# Editing a nanobody against a metal-sulfur cluster assembly factor

The target was the metal-sulfur cluster assembly factor from *Candidatus* Nanopusillus sp.

Target sequence: MDDKQKILNVLKSILDPEIGYDIVSLGMVEELRIEDNKVYVKFLPTTPMCPYLPYLIEAITIKIRKLGYDVEIEIDFENQWSPERIDPEIRKKFNMQ

Starting nanobody, numbered sequentially along its chain: QVQLVESGGGLVQAGGSLRLSCAVSGRTFNIYDAGWFRQAPGKEREFVATIRWNGDITLYADSVKGRFTISRDTAKNMVFLQMNSLKIEDTALYYCAVWMLRPGPHRGGRRITQYWGQGTQVTVSS

This is the structural model for those sequences.
Amino acid sequence: MDDKQKILNVLKSILDPEIGYDIVSLGMVEELRIEDNKVYVKFLPTTPMCPYLPYLIEAITIKIRKLGYDVEIEIDFENQWSPERIDPEIRKKFNMQ
Amino acid sequence: QVQLVESGGGLVQAGGSLRLSCAVSGRTFNIYDAGWFRQAPGKEREFVATIRWNGDITLYADSVKGRFTISRDTAKNMVFLQMNSLKIEDTALYYCAVWMLRPGPHRGGRRITQYWGQGTQVTVSS
Repeated sequence: MDDKQKILNVLKSILDPEIGYDIVSLGMVEELRIEDNKVYVKFLPTTPMCPYLPYLIEAITIKIRKLGYDVEIEIDFENQWSPERIDPEIRKKFNMQ
Repeated sequence: QVQLVESGGGLVQAGGSLRLSCAVSGRTFNIYDAGWFRQAPGKEREFVATIRWNGDITLYADSVKGRFTISRDTAKNMVFLQMNSLKIEDTALYYCAVWMLRPGPHRGGRRITQYWGQGTQVTVSS
């Protein structure tokens, strides 16, 4: 398992408190890069006014640092999150309702 | 550089109150959110409360909702935590933190950087 996949796996342990699915499956991690033992995460909250943003940023930071990396997080305030970003397998579950 | 200094911790009996203060100094132009976290011995640091620096949005951990109130003074760069009806399980080292936005490499993106204080001890006795 390469380093990028290890990081994605630990990020899947972070649940969005309102939706109850992990931030990776919800399409909130737009970009993930590793350079010189530092991880760059581009994060898209479900809304620009998200009250959980500090909680989620701290959770991401802790998980990545526990793997031995420095981390830098960029928040995307330009693009809008939409349900189309949700992992197709999880979206099928919603659509059966 | 940004420095955070907490104060107001101490020993208090259960049912009592404390008010924590956090002074934020240095390059503080782009504070987005401020908050309090706590860490009890043998436990991971946990979220307590956050406040949007320029707005009316607050968020509290369920364990403190109704008992704790976060506030700030944007003119003085101060963050406060009023803690009422304190319980033994509130005993912890309390950290102040701020999240600051800086220009990012992408259009419409912003780097977010966390700054932490060294913490102030709160001890609740029966």

Every structure described here, and every gain, loss or tie, was a computational estimate rather than a measurement.

## R52->M, I57->M and R111->N

With R52->M and I57->M in CDR2 and R111->N in CDR3, the variant came out behind the starting template in the prediction. Binder R52 had hydrogen-bonded to the backbone of target C50, binder I57 had rested against target M49 and P51, and R111 had formed a salt bridge with target E72. The variant could not be placed reliably. Removing two arginines may have cost both polar links, but no edit was isolated.

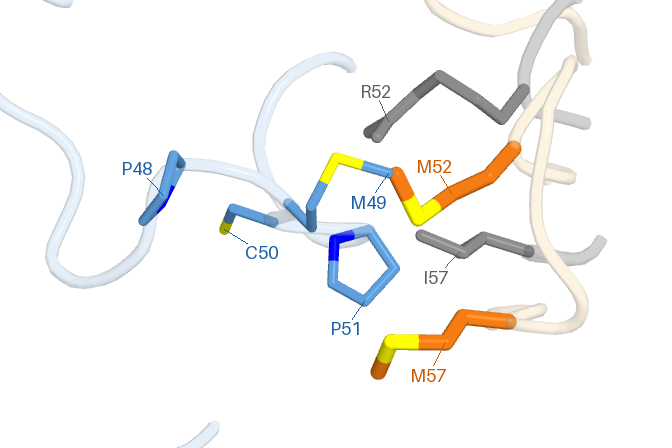
R52->M and I57->M near target M49, C50 and P51, with old side chains gray, new ones orange and target residues blue. These views use one predicted model apiece and draw its polar contacts as dashes; the description keeps to bonds found in a majority of the models.

## W99->R, G108->I and R111->K

The CDR3 edits W99->R, G108->I and R111->K left the variant far behind, with no dependable binding geometry. W99 had covered target P54 and I57, and G108 had shared a backbone hydrogen bond with target F77. Lysine kept the charge that had faced target E72, so a charge on the nonpolar helix patch or crowding at 108 seemed likelier causes.

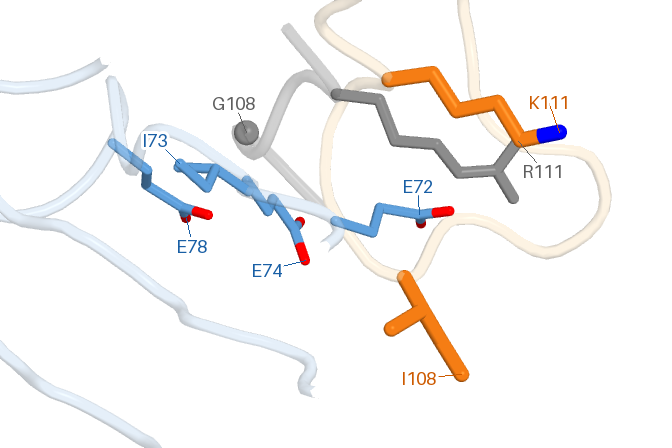
G108->I and R111->K, overlaid on the template's pose, near target E72, E74 and E78.

## D33->N

On its own, D33->N in CDR1 came out far behind in the prediction. Binder D33 had lain against target P54, and the variant had no trustworthy placement. Asparagine is similar in size but neutral, which suggested that charge mattered, although a proline contact did not explain why.

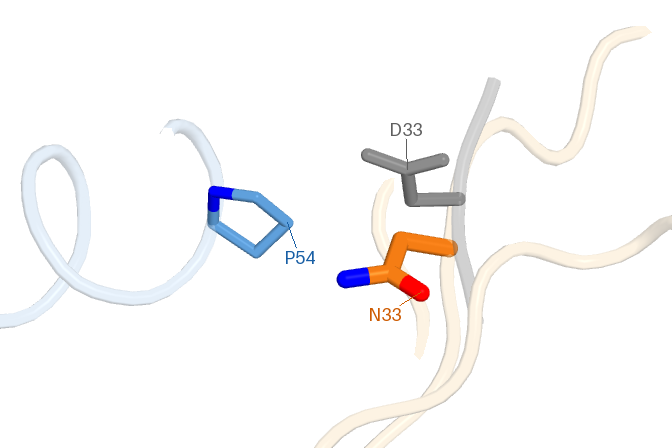
D33->N beside target P54.

## L59->Y

The CDR2 edit L59->Y came out about level, and the template stayed unchanged. Leucine had touched target P51 and Y52, whereas tyrosine met only P51. Binder Y32 also lost its contacts with target P48, L53 and F77. The contacts did not explain why these losses were tolerated.

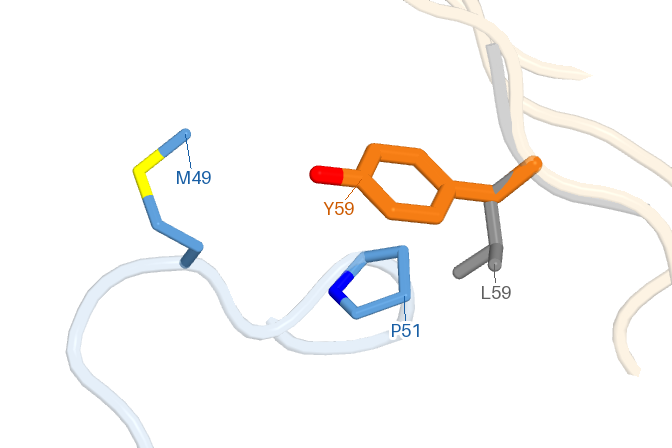
L59->Y near target M49 and P51, with the old binder overlaid on the new pose.

## H106->R, R110->F and I112->D

Combining H106->R, R110->F and I112->D in CDR3 put the variant far behind, without a reliable docking position. The original residues had made backbone hydrogen bonds to target E74, I75 and I73, respectively, along one strand. I112 had also nestled among target I57, I73 and I75. Burying an aspartate there was probably costly, though the other edits may have contributed.

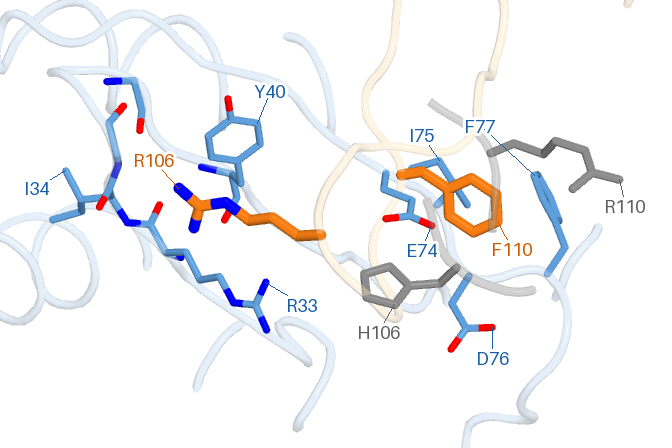
H106->R and R110->F, overlaid on the template's pose, near target E74, I75 and F77.

## G104->A

The prediction placed G104->A, in CDR3, far behind. Glycine had only grazed target E74, yet the alanine variant yielded no credible complex. Direct contacts offered little explanation, but the loop may have needed a backbone shape that glycine adopts more easily.

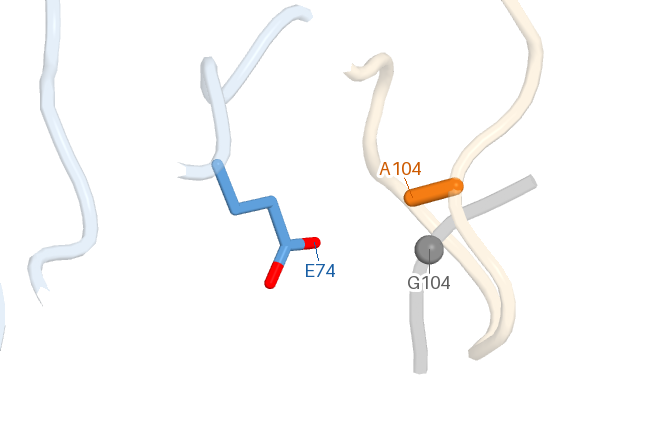
G104->A beside target E74.

## H106->S

H106->S in CDR3 came out ahead in the prediction and became the template. Serine kept both the backbone and side-chain hydrogen bonds to target E74 while giving up histidine's packing, and binder R107 gained packing against target E78. A small polar group apparently served better here than a ring.

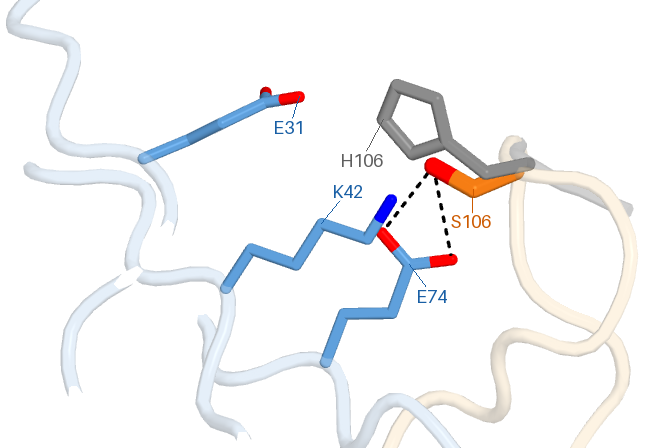
H106->S near target E31, K42 and E74.

## G109->V

The CDR3 variant G109->V came out ahead of the new template and replaced it. Glycine had scarcely reached target E74 and I75, but valine lay against target K42, E74 and D76. Binder G108 gained a backbone hydrogen bond with target E78, and R111 a salt bridge with target E74, while S106 lost its hydrogen bonds and R107 its new packing. Valine suits an extended backbone and can cover the carbon stems of charged side chains, which plausibly outweighed those losses.

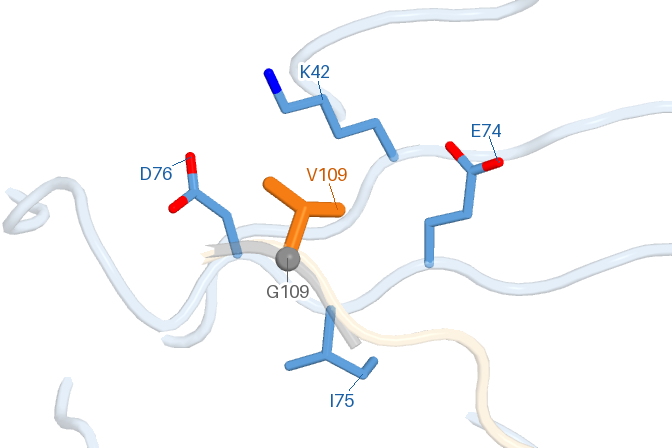
G109->V near target K42, E74 and D76.

## R110->A

With R110->A in CDR3, the design fell far behind in the prediction. Alanine retained the backbone bond to target I75 and contact with target F77. However, binder Y32 lost F77 and V109 lost target K42 and D76, while R52 and W53 in CDR2 gained packing. The long arginine may have supported its neighbors.

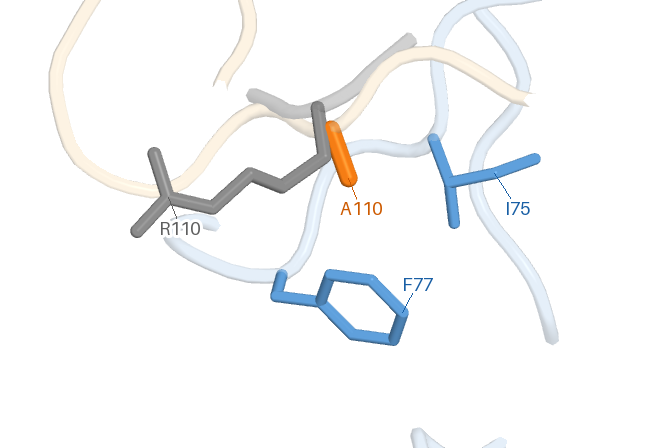
R110->A beside target I75 and F77.

## V109->G, I112->L and Q114->N

Together, the CDR3 edits V109->G, I112->L and Q114->N came out far behind. Glycine surrendered valine's packing, although S106 recovered its bonds to target E74. L112 kept target I75 but lost target I57 and I73, including the backbone bond. The shorter N114 lost the hydrogen bond that Q114 had made to target E58. Undoing a favorable edit probably explained part of the decline, and leucine's different branching may have added to it.

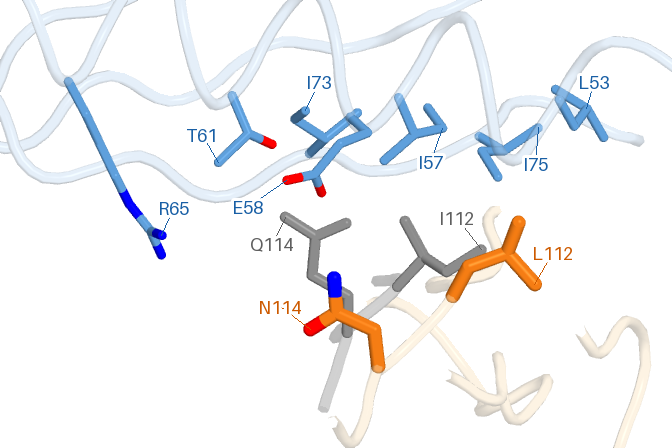
I112->L and Q114->N near target I57, E58, I73 and I75.

## F29->G

F29->G in CDR1 came out ahead in the prediction and was carried forward. Neither residue touched the target consistently, and the only contact change was the loss of the salt bridge from binder R111 to target E74. The contacts did not explain the gain.

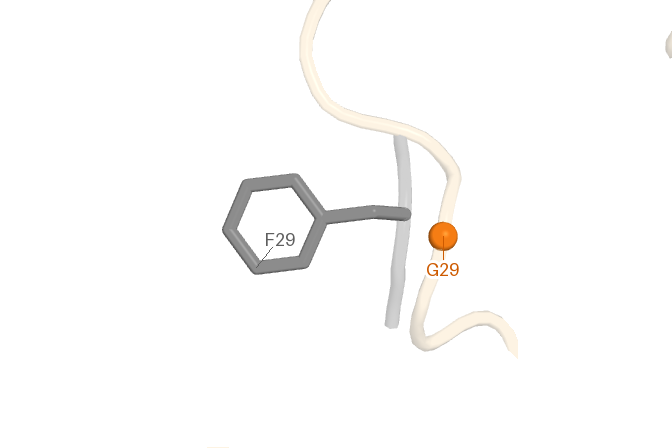
F29->G, with no target residue near enough to draw.

## L59->Y on the G29 template

Repeated on this template, L59->Y again came out about even and was not kept. Here leucine touched only target Y52, while tyrosine also reached target P17 and P51 and hydrogen-bonded to target E18. A broader contact surface brought no clear predicted advantage.

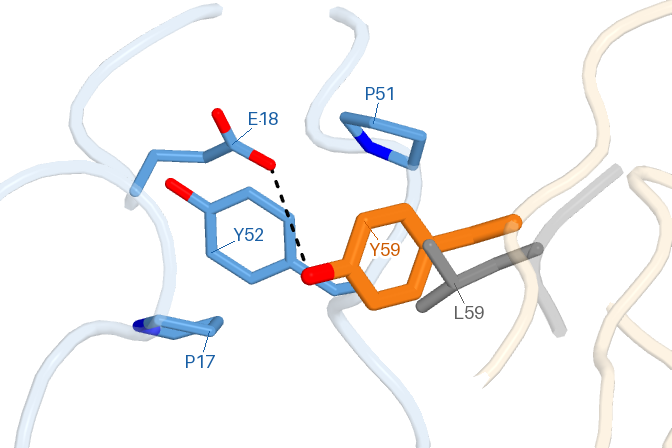
L59->Y near target P17, E18, P51 and Y52.

## R110->A on the G29 template

In this setting, R110->A came out behind. Contacts with target I75 and F77 again survived, and binder V109 again lost target K42. The recurrence supported the inference that arginine helped position the adjoining loop.

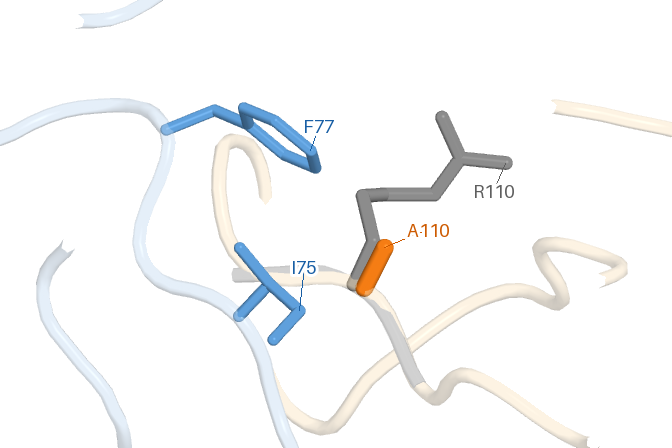
R110->A next to target I75 and F77.

## L101->P

The variant carrying L101->P in CDR3 came out behind in the prediction. Leucine had leaned on target F77, whereas proline made no lasting contact. Binder R111 shifted its salt bridge from target E72 to E74 and approached the like-charged target R33, while I112 lost packing against target I73. Proline probably both removed a nonpolar contact and distorted the loop.

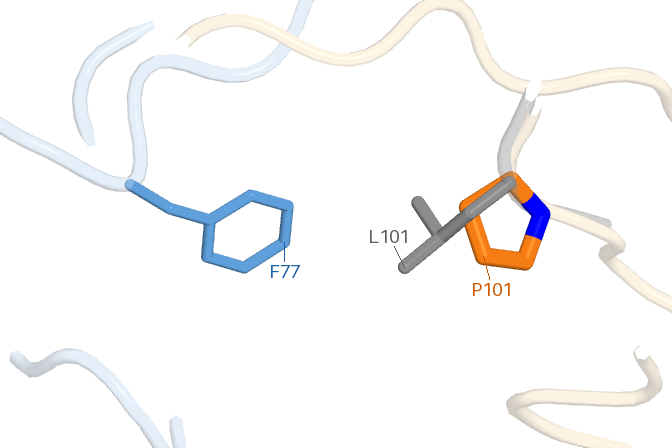
L101->P beside target F77.

## L59->Y, P103->R and Q114->P

L59->Y in CDR2, joined by P103->R and Q114->P in CDR3, came out ahead, and all three entered the template. Tyrosine added target P17 and P51 to the existing Y52 contact. Position 103 had no persistent target contact before or after, and P114 gave up the hydrogen bond to target E58. Since L59->Y alone had been neutral, the gain presumably involved one or both CDR3 edits, perhaps through loop shape.

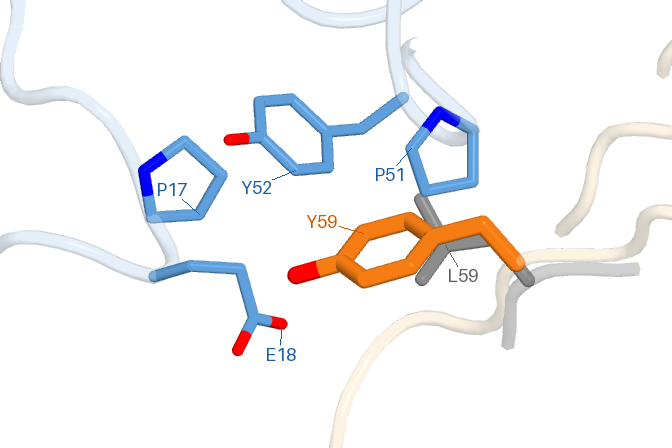
L59->Y among target P17, E18, P51 and Y52.

## Y32->M, I57->T and R110->A

Y32->M, I57->T and R110->A, one in each CDR, left the variant far behind. M32 kept target L53 but lost F77, and T57 kept target P51 but lost M49. A110 preserved its contacts with target I75 and F77. Reduced nonpolar coverage may have hurt, but R110->A had already been unfavorable alone.

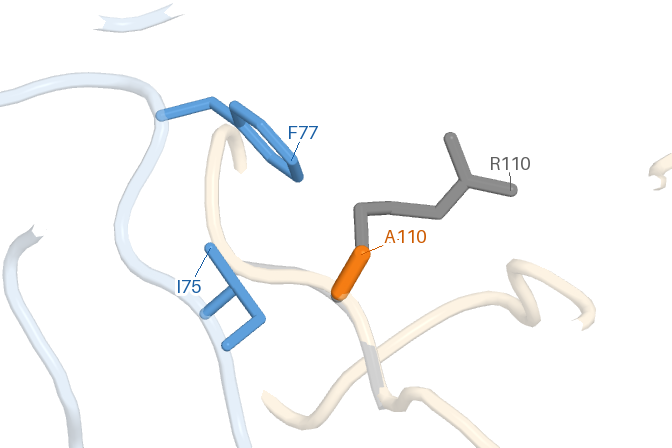
R110->A near target I75 and F77.

## The resulting design

The best design carried F29->G, L59->Y, P103->R, H106->S, G109->V and Q114->P. It came out far ahead of the starting nanobody, with a confidently predicted interface.

Final sequence: QVQLVESGGGLVQAGGSLRLSCAVSGRTGNIYDAGWFRQAPGKEREFVATIRWNGDITYYADSVKGRFTISRDTAKNMVFLQMNSLKIEDTALYYCAVWMLRRGPSRGVRRITPYWGQGTQVTVSS

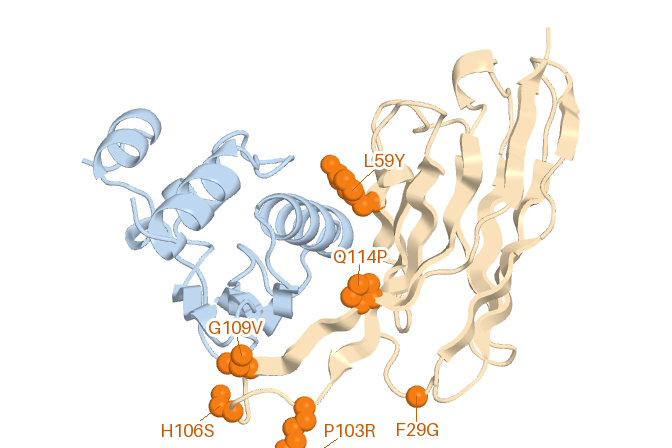
The final complex, with the target pale blue, the binder pale orange and side chains that differ from the start as orange spheres.

## What this target wants from a binder

The predictions favored a CDR3 whose backbone, at G108, R110 and I112, paired with the target from I73 to E78. Single edits supported glycine at binder position 104, serine at 106, valine at 109 and arginine at 110. Evidence for isoleucine at 112, and for R111 opposite target E72, rested on contacts and combined edits.

The favored design also covered nonpolar target surfaces with aromatic or aliphatic groups: binder Y32 and L101 on target F77, binder W99 on target P54 and I57, and binder I57 on target M49 and P51. Position 59 accepted leucine or tyrosine, and binder R52 bonded to the backbone of target C50.

The predictions disfavored neutralizing binder D33, enlarging G104, shortening R110 or placing proline at 101. Less certainly, they argued against introducing charge at 99 or 112.